Biochemist: The target is an SRPBCC domain-containing protein from a Pyrinomonadaceae bacterium: MSRTVNVPLANLYKAVANEKSRSSWLPEVGLVVRKATAHKSMRVTWKDGKTSLEINFLPKGDAKSQVVVQHSKLPDAKAAAKMKTFWGKALDQLRKSLGG

The starting minibinder has 89 residues: GLEDLSEEEAEYFFGAANELLDLIEAGKEDEARRLFREKEGPFARQISEEFFREMRSIVAHEFPGSRRAEEILLAVEAAWYEILDELNQ

Here is the predicted structure of the unmutated complex.
């Protein structure tokens, strides 16, 4: 699931990587950031302790940026479809939290 | 560059990149070499140089100092050039 937002890359990255900033659009707790490369990527264990997030960040010029969320290790296609819908809504909230 | 990718193209690109990283970590060179033949025929011509530039950086960060990871990525890149040659036939 991917969204393009009207803020610079650093602002988008902070909104995802910083726990306080993230809580405004993603209230889920118990996420474990296993690895983070500033402004490029994050590897995260989901709150279930079993599934994984691979999050990638791209600049889209100086004033826009893009986030890509992959939710991997889900047990079946039904779970994947459910989480795709979840991430679509969550990333729309992220865009709103960044002022649009 | 990668900044020109649409949302759908970026999902495909990073899906492929993350799958390749898993195969490299597992030491599955043969599967890694075949990955792009199955996924990326049409996109190969448009993003191949940028993809491997980014993958070298990603692999160096994810597997620092690993000669095996570097060797697998080189083999994947070589297989990719074979695919490009076939597409130009």
């Amino acid at each position: 699931m991917s969204r393009t937002v009207n803020v610079p890359l650093a602002n988008l990255y902070k909104a995802v990587a910083n726990e306080k900033s993230r809580s405004s659009w993603l209230p889920e707790v118990g996420l474990v950031v296993r690895k983070a490369t500033a402004h490029k990527s994050m590897r995260v264990t989901w709150k279930d302790g079993k599934t994984s997030l691979e999050i990638n960040f791209l600049p889209k010029g100086d004033a826009k940026s893009q986030v890509v969320v992959q939710h991997s290790k889900l047990p079946d296609a039904k779970a994947a479809a459910k989480m795709k819908t979840f991430w679509g809504k969550a990333l729309d909230q992220l865009r709103k939290s960044l002022g649009g | 560059g990668l900044e020109d990718l649409s949302e759908e193209e970026a999902e495909y690109f990073f899906g492929a990149a993350n799958e390749l990283l898993d195969l490299i970590e597992a030491g599955k060179e043969d599967e890694a070499r075949r990955l792009f033949r199955e996924k990326e025929g049409p996109f190969a011509r448009q993003i191949s140089e940028e993809f491997f530039r980014e993958m070298r950086s990603i692999v160096a960060h994810e597997f620092p100092g690993s000669r095996r990871a570097e060797e697998i990525l080189l083999a994947v890149e070589a297989a990719w050039y074979e695919i490009l040659d076939e597409l130009n036939q």

Where does it sit?

Structural biologist: Across the target's strands. Its opening loop meets target Lys60, helix 1 covers target Asn56, Leu58, Val68 and the N-terminal strand, and helix 3 reaches target Lys35. All structures and outcomes here are computed predictions, with nothing measured in a lab.

Biochemist: Binder Phe14 rests on target Asn56, Leu58 and Val68, while Leu21 grazes target Arg43. Would p.Phe14Asn + p.Leu21Gln be preferred over the start?

Structural biologist: No, the start is predicted to bind far better. The mutant cannot be placed reliably. Losing the aromatic ring may be responsible, though both residues change together.

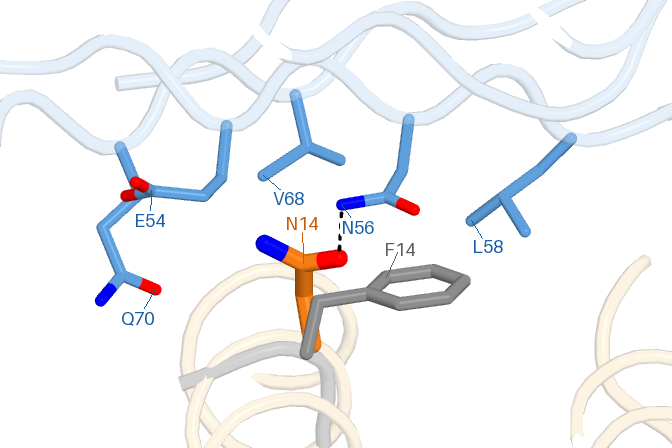
The p.Phe14Asn site, with the old side chain gray, the new one orange, and target residues including Asn56, Leu58 and Val68 blue. Only one of the repeated predictions is pictured each time, with dashes for its possible hydrogen bonds; the text goes by what most predictions agree on, which may be fewer bonds.

Biochemist: Binder Glu54, in helix 3, has no consistent partner. How would binding shift with p.Glu54Asp?

Structural biologist: It is predicted to strengthen greatly, making this the current lead. Binder Asp54 and Glu50 both gain salt bridges to target Lys40. In this background, the shorter acid may settle the helix against that lysine.

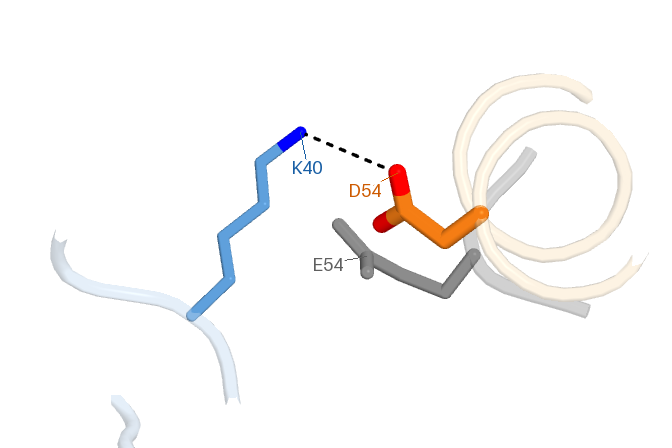
Mutation p.Glu54Asp beside target Lys40, with the old binder overlaid on the new pose.

Biochemist: Binder Glu62, in helix 3, now pairs with target Arg34 and Arg43. Could p.Glu62Tyr weaken the interaction?

Structural biologist: Yes, severely, in the prediction. Tyr62 contacts target Lys35, Ala36, Ser41 and Arg43, but a neutral ring probably cannot replace the salt bridges.

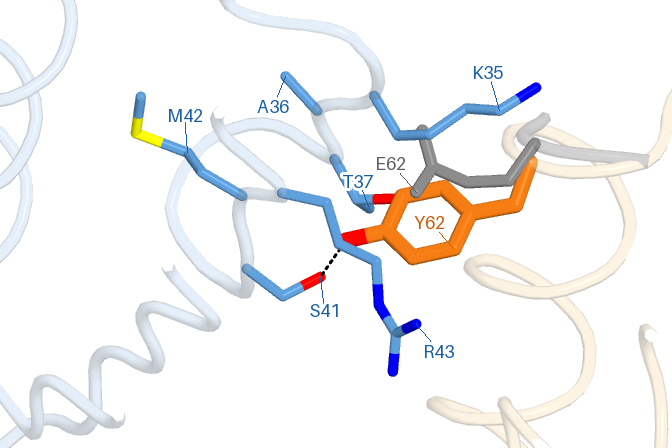
Mutation p.Glu62Tyr near target Lys35, Ser41 and Arg43, with the old binder overlaid.

Biochemist: Binder Glu3 touches target Pro59 and Lys60, Ser57 hydrogen-bonds to target Lys35, and Glu62 holds the arginines. Would p.Glu3Gln + p.Ser57Tyr + p.Glu62Asn be preferred?

Structural biologist: No, the current lead is expected to bind far better. Gln3 keeps target Lys60, while Tyr57 moves to target Thr37 and Asn62 to target Lys35. Lost charge pairing is one plausible cause.

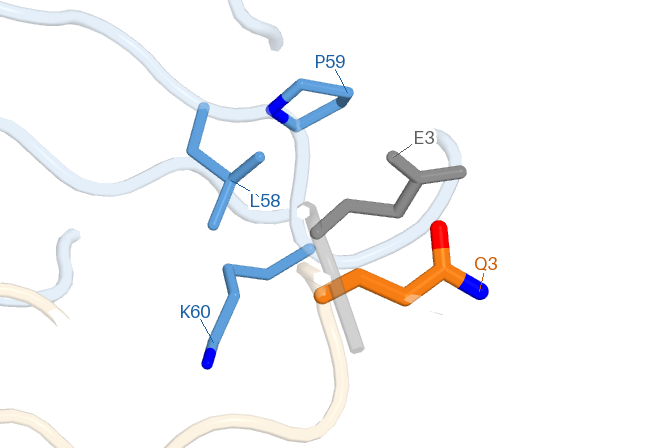
Mutation p.Glu3Gln beside target Leu58, Pro59 and Lys60.

Biochemist: Binder Asn18, in helix 1, lies against target Glu54, and binder Asp54 pairs with target Lys40. How would p.Asn18Ser + p.Asp54Glu shift binding?

Structural biologist: Predicted binding falls sharply. Ser18 hydrogen-bonds to target Glu54, and the binder's Glu54 still reaches Lys40. Binder Ser57 loses its bond to target Lys35, but neither mutation can be blamed alone.

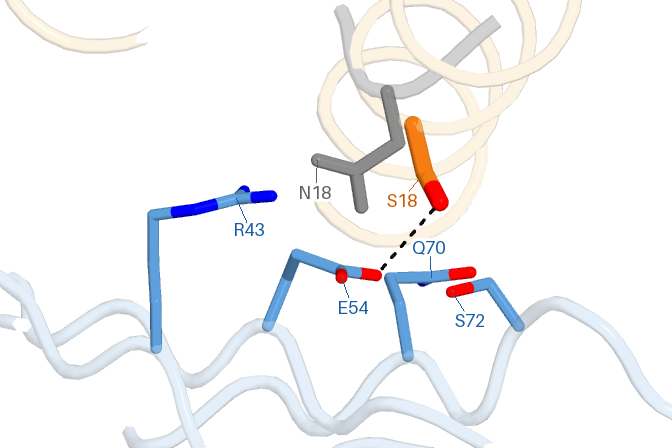
Mutation p.Asn18Ser among target Arg43, Glu54, Gln70 and Ser72.

Biochemist: Leu5, in the binder's opening loop, makes a backbone hydrogen bond to target Lys60. Could p.Leu5Phe weaken binding?

Structural biologist: Yes, a large loss is predicted. That bond survives, but binder Glu7 and Glu11 lose hydrogen bonds to target Thr4, Met1 and Gln70. The ring may displace helix 1.

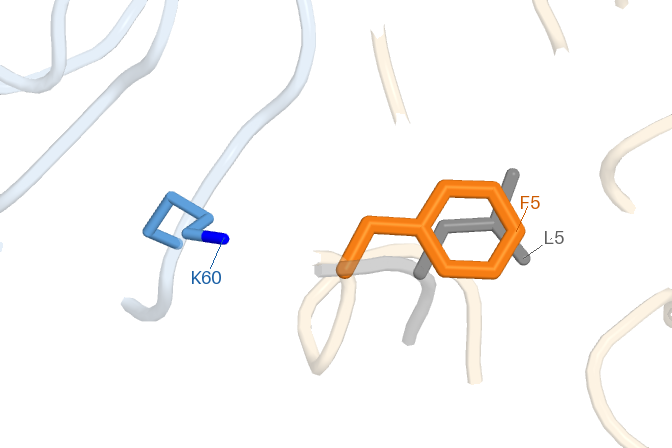
Mutation p.Leu5Phe beside target Lys60.

Biochemist: Binder Phe14 covers target Asn56, Leu58 and Val68. Would p.Phe14His be preferred?

Structural biologist: No, the current lead's modelled binding is far better. His14 hydrogen-bonds to Asn56 but leaves Leu58 and Val68, suggesting that this patch needs a hydrophobic partner.

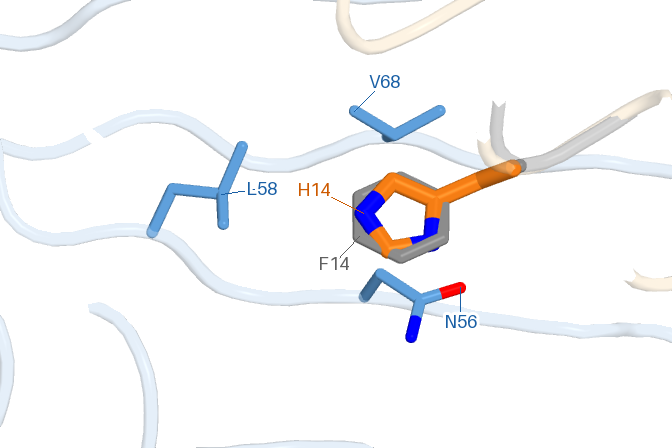
Mutation p.Phe14His against target Asn56, Leu58 and Val68.

Biochemist: Binder Leu5 bonds to target Lys60, and Glu62 bridges target Arg34 and Arg43. What would p.Leu5Met + p.Glu62Gln do to binding?

Structural biologist: It is expected to weaken greatly. Met5 keeps the backbone bond, and Gln62 touches Arg43 without either salt bridge. Glutamine nearly matches glutamate in shape, which points to charge, although Met5 may contribute.

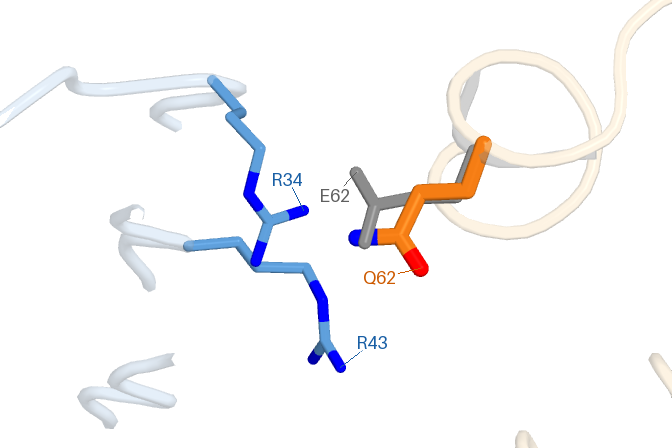
Mutation p.Glu62Gln beside target Arg34 and Arg43.

Biochemist: Binder Glu3 meets target Pro59 and Lys60, Ile58 leans on target Lys35 and Arg43, and Glu62 pairs with the arginines. Could p.Glu3Gln + p.Ile58Phe + p.Glu62Asn weaken the interaction?

Structural biologist: Yes, the computed drop is large. Gln3 keeps its partners, Phe58 retains only Arg43, and Asn62 disengages. Helix 3 probably loses its grip on the basic patch.

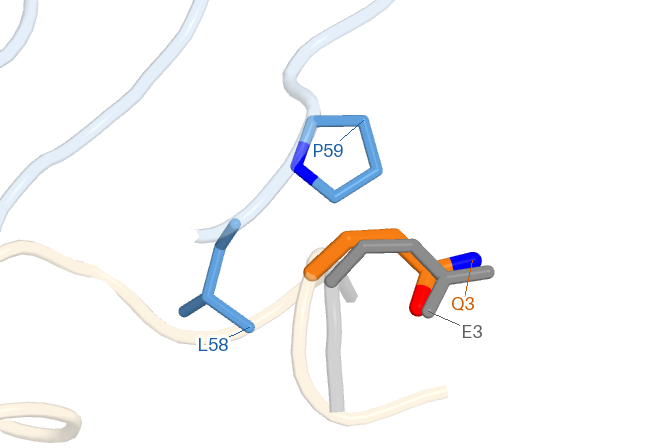
Mutation p.Glu3Gln beside target Leu58 and Pro59.

Biochemist: In the binder's loop, Leu2 brushes target Leu58, Leu5 bonds to target Lys60, and Ser6 grazes target Gln66. Would p.Leu2Trp + p.Leu5Tyr + p.Ser6His be preferred?

Structural biologist: No, predictions strongly favor the current lead. Trp2 and Tyr5 find no lasting partner, His6 only skims target Lys60 and Gln66, and the loop's backbone bonds to Lys60 vanish. The combined bulk may unseat it.

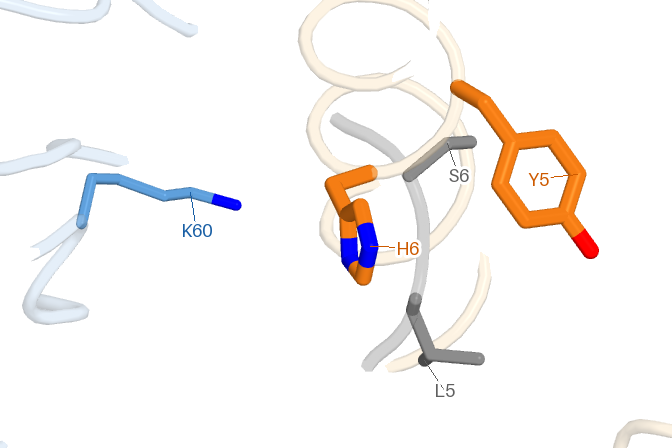
Mutations p.Leu5Tyr + p.Ser6His near target Lys60, with the old binder overlaid.

Biochemist: Binder Ser66, in a loop, and Arg67, in helix 4, make no persistent target contact. How would p.Ser66Asn + p.Arg67Ser shift binding?

Structural biologist: It is predicted to strengthen, and both mutations join the current lead. Neither new residue engages the target, so contacts don't explain the gain.

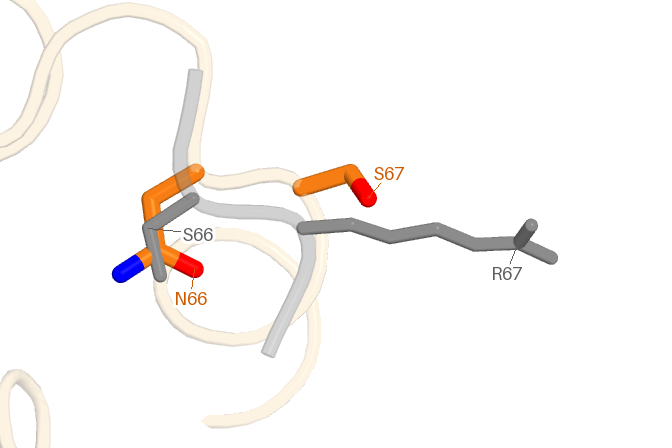
Mutations p.Ser66Asn + p.Arg67Ser, with no target residue close enough to draw.

Biochemist: Binder Glu11 rests on target Met1, Leu21 grazes target Arg43, and Glu62 bridges both arginines. Could p.Glu11Leu + p.Leu21Ala + p.Glu62Ile weaken binding?

Structural biologist: Yes, predicted binding is far weaker, and no dependable arrangement emerges. Removing acids from both contacting helices may be too much, but their effects can't be separated.

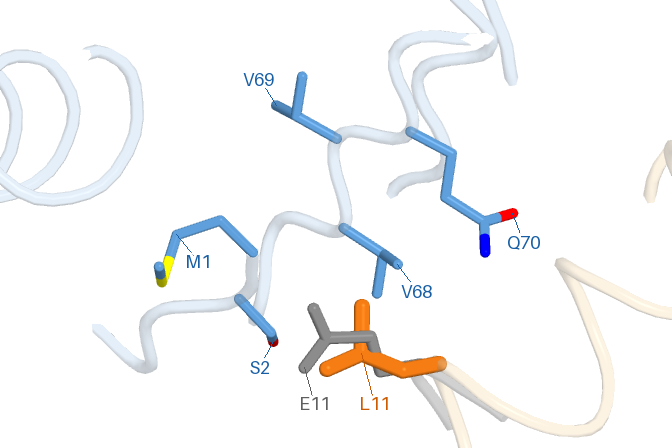
The p.Glu11Leu site near target Met1, Ser2 and Gln70.

Biochemist: Binder Leu5 bonds to target Lys60, and Ala10, in helix 1, lightly touches target Leu58, Gln66 and Val68. Would p.Leu5Tyr + p.Ala10Val be preferred?

Structural biologist: No, the current lead is expected to bind far better. Tyr5 keeps the backbone bond and Val10 presses against Leu58 and Gln66, but binder Glu50 loses target Lys40. Extra bulk may tilt the binder.

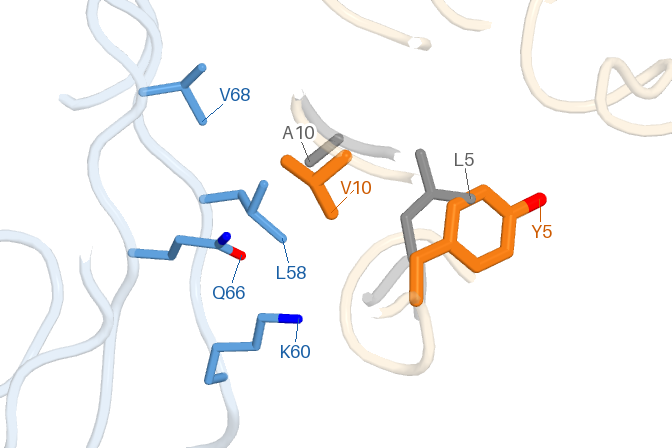
Mutations p.Leu5Tyr + p.Ala10Val near target Leu58, Lys60, Gln66 and Val68.

Biochemist: Binder His61, in helix 3, hydrogen-bonds to the backbone of target Arg34 and lies against target Lys35. How would p.His61Glu shift binding?

Structural biologist: It is predicted to weaken. Glu61 gains a salt bridge to Lys35 but loses the backbone bond, which may be worth more than another charge pair.

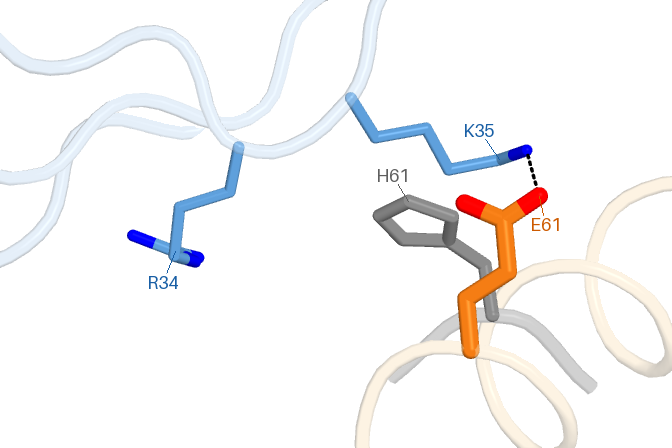
Mutation p.His61Glu beside target Arg34 and Lys35.

Biochemist: Binder Asn18 now hydrogen-bonds to target Glu54, while binder Lys28, in a loop, and Glu40, in helix 2, lack regular target partners. Could p.Asn18Val + p.Lys28Arg + p.Glu40Phe weaken the interaction?

Structural biologist: Unlikely; stronger binding is predicted, so this becomes the current lead. Val18 touches target Glu54 without the hydrogen bond, and Arg28 and Phe40 remain unengaged. The contacts offer no clear reason, and no single mutation earns the credit.

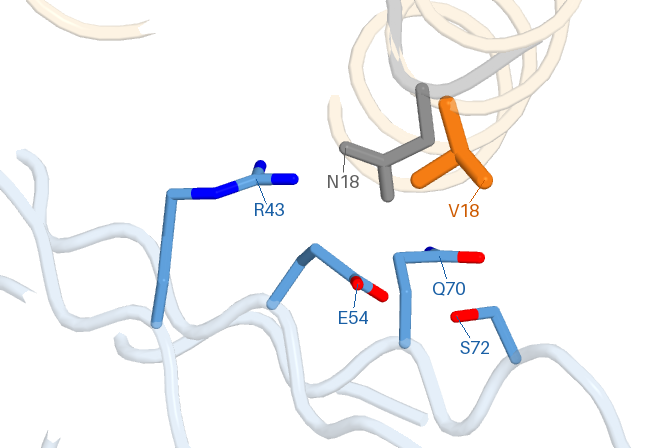
Mutation p.Asn18Val among target Arg43, Glu54, Gln70 and Ser72.

Biochemist: Binder Asp54 pairs with target Lys40. Would p.Asp54Glu alone be preferred?

Structural biologist: No, predicted binding is about equal, so the current lead stays. The longer acid instead pairs with target Lys35 and hydrogen-bonds to target Thr37 and Ser41, which probably compensates in this background.

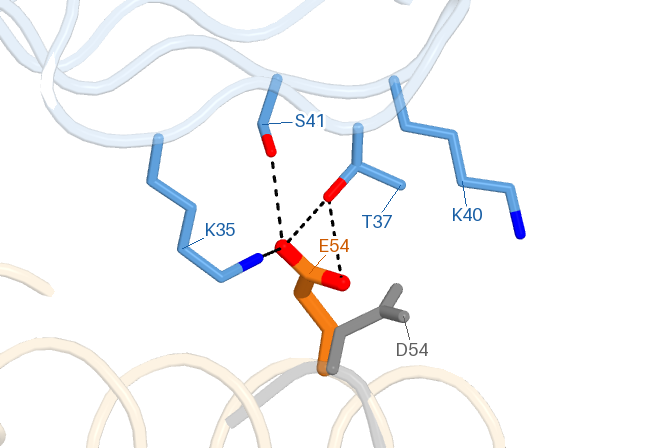
Mutation p.Asp54Glu among target Lys35, Thr37, Lys40 and Ser41.

Biochemist: Which design comes out best?

Structural biologist: The one carrying p.Asn18Val + p.Lys28Arg + p.Glu40Phe + p.Glu54Asp + p.Ser66Asn + p.Arg67Ser, with a confidently modelled interface and far better predicted binding than the start: GLEDLSEEEAEYFFGAAVELLDLIEAGREDEARRLFREKFGPFARQISEEFFRDMRSIVAHEFPGNSRAEEILLAVEAAWYEILDELNQ

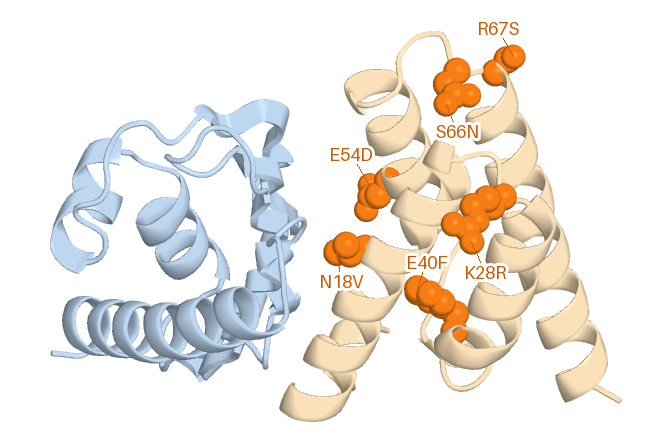
The final complex, with the target pale blue, the binder pale orange, and side chains that differ from the start as orange spheres.

Biochemist: So what does this target want from a binder?

Structural biologist: The predictions favor a hydrophobic anchor flanked by polar contacts. On helix 1, that means Phe14 over target Leu58 and Val68, with Glu7 and Glu11 hydrogen-bonding to the target's N-terminal strand. On helix 3, they favor well-placed acids: Glu62 for target Arg34 and Arg43, and Glu50 and Asp54 for target Lys40, although glutamate at 54 does about as well in the final background. Binder Ser57, Ile58 and His61 surround target Lys35, and the opening loop holds target Lys60 through backbone bonds.

They argue against a polar residue at binder position 14, a neutral one at 62, an acid at 61, and aromatic bulk at 5.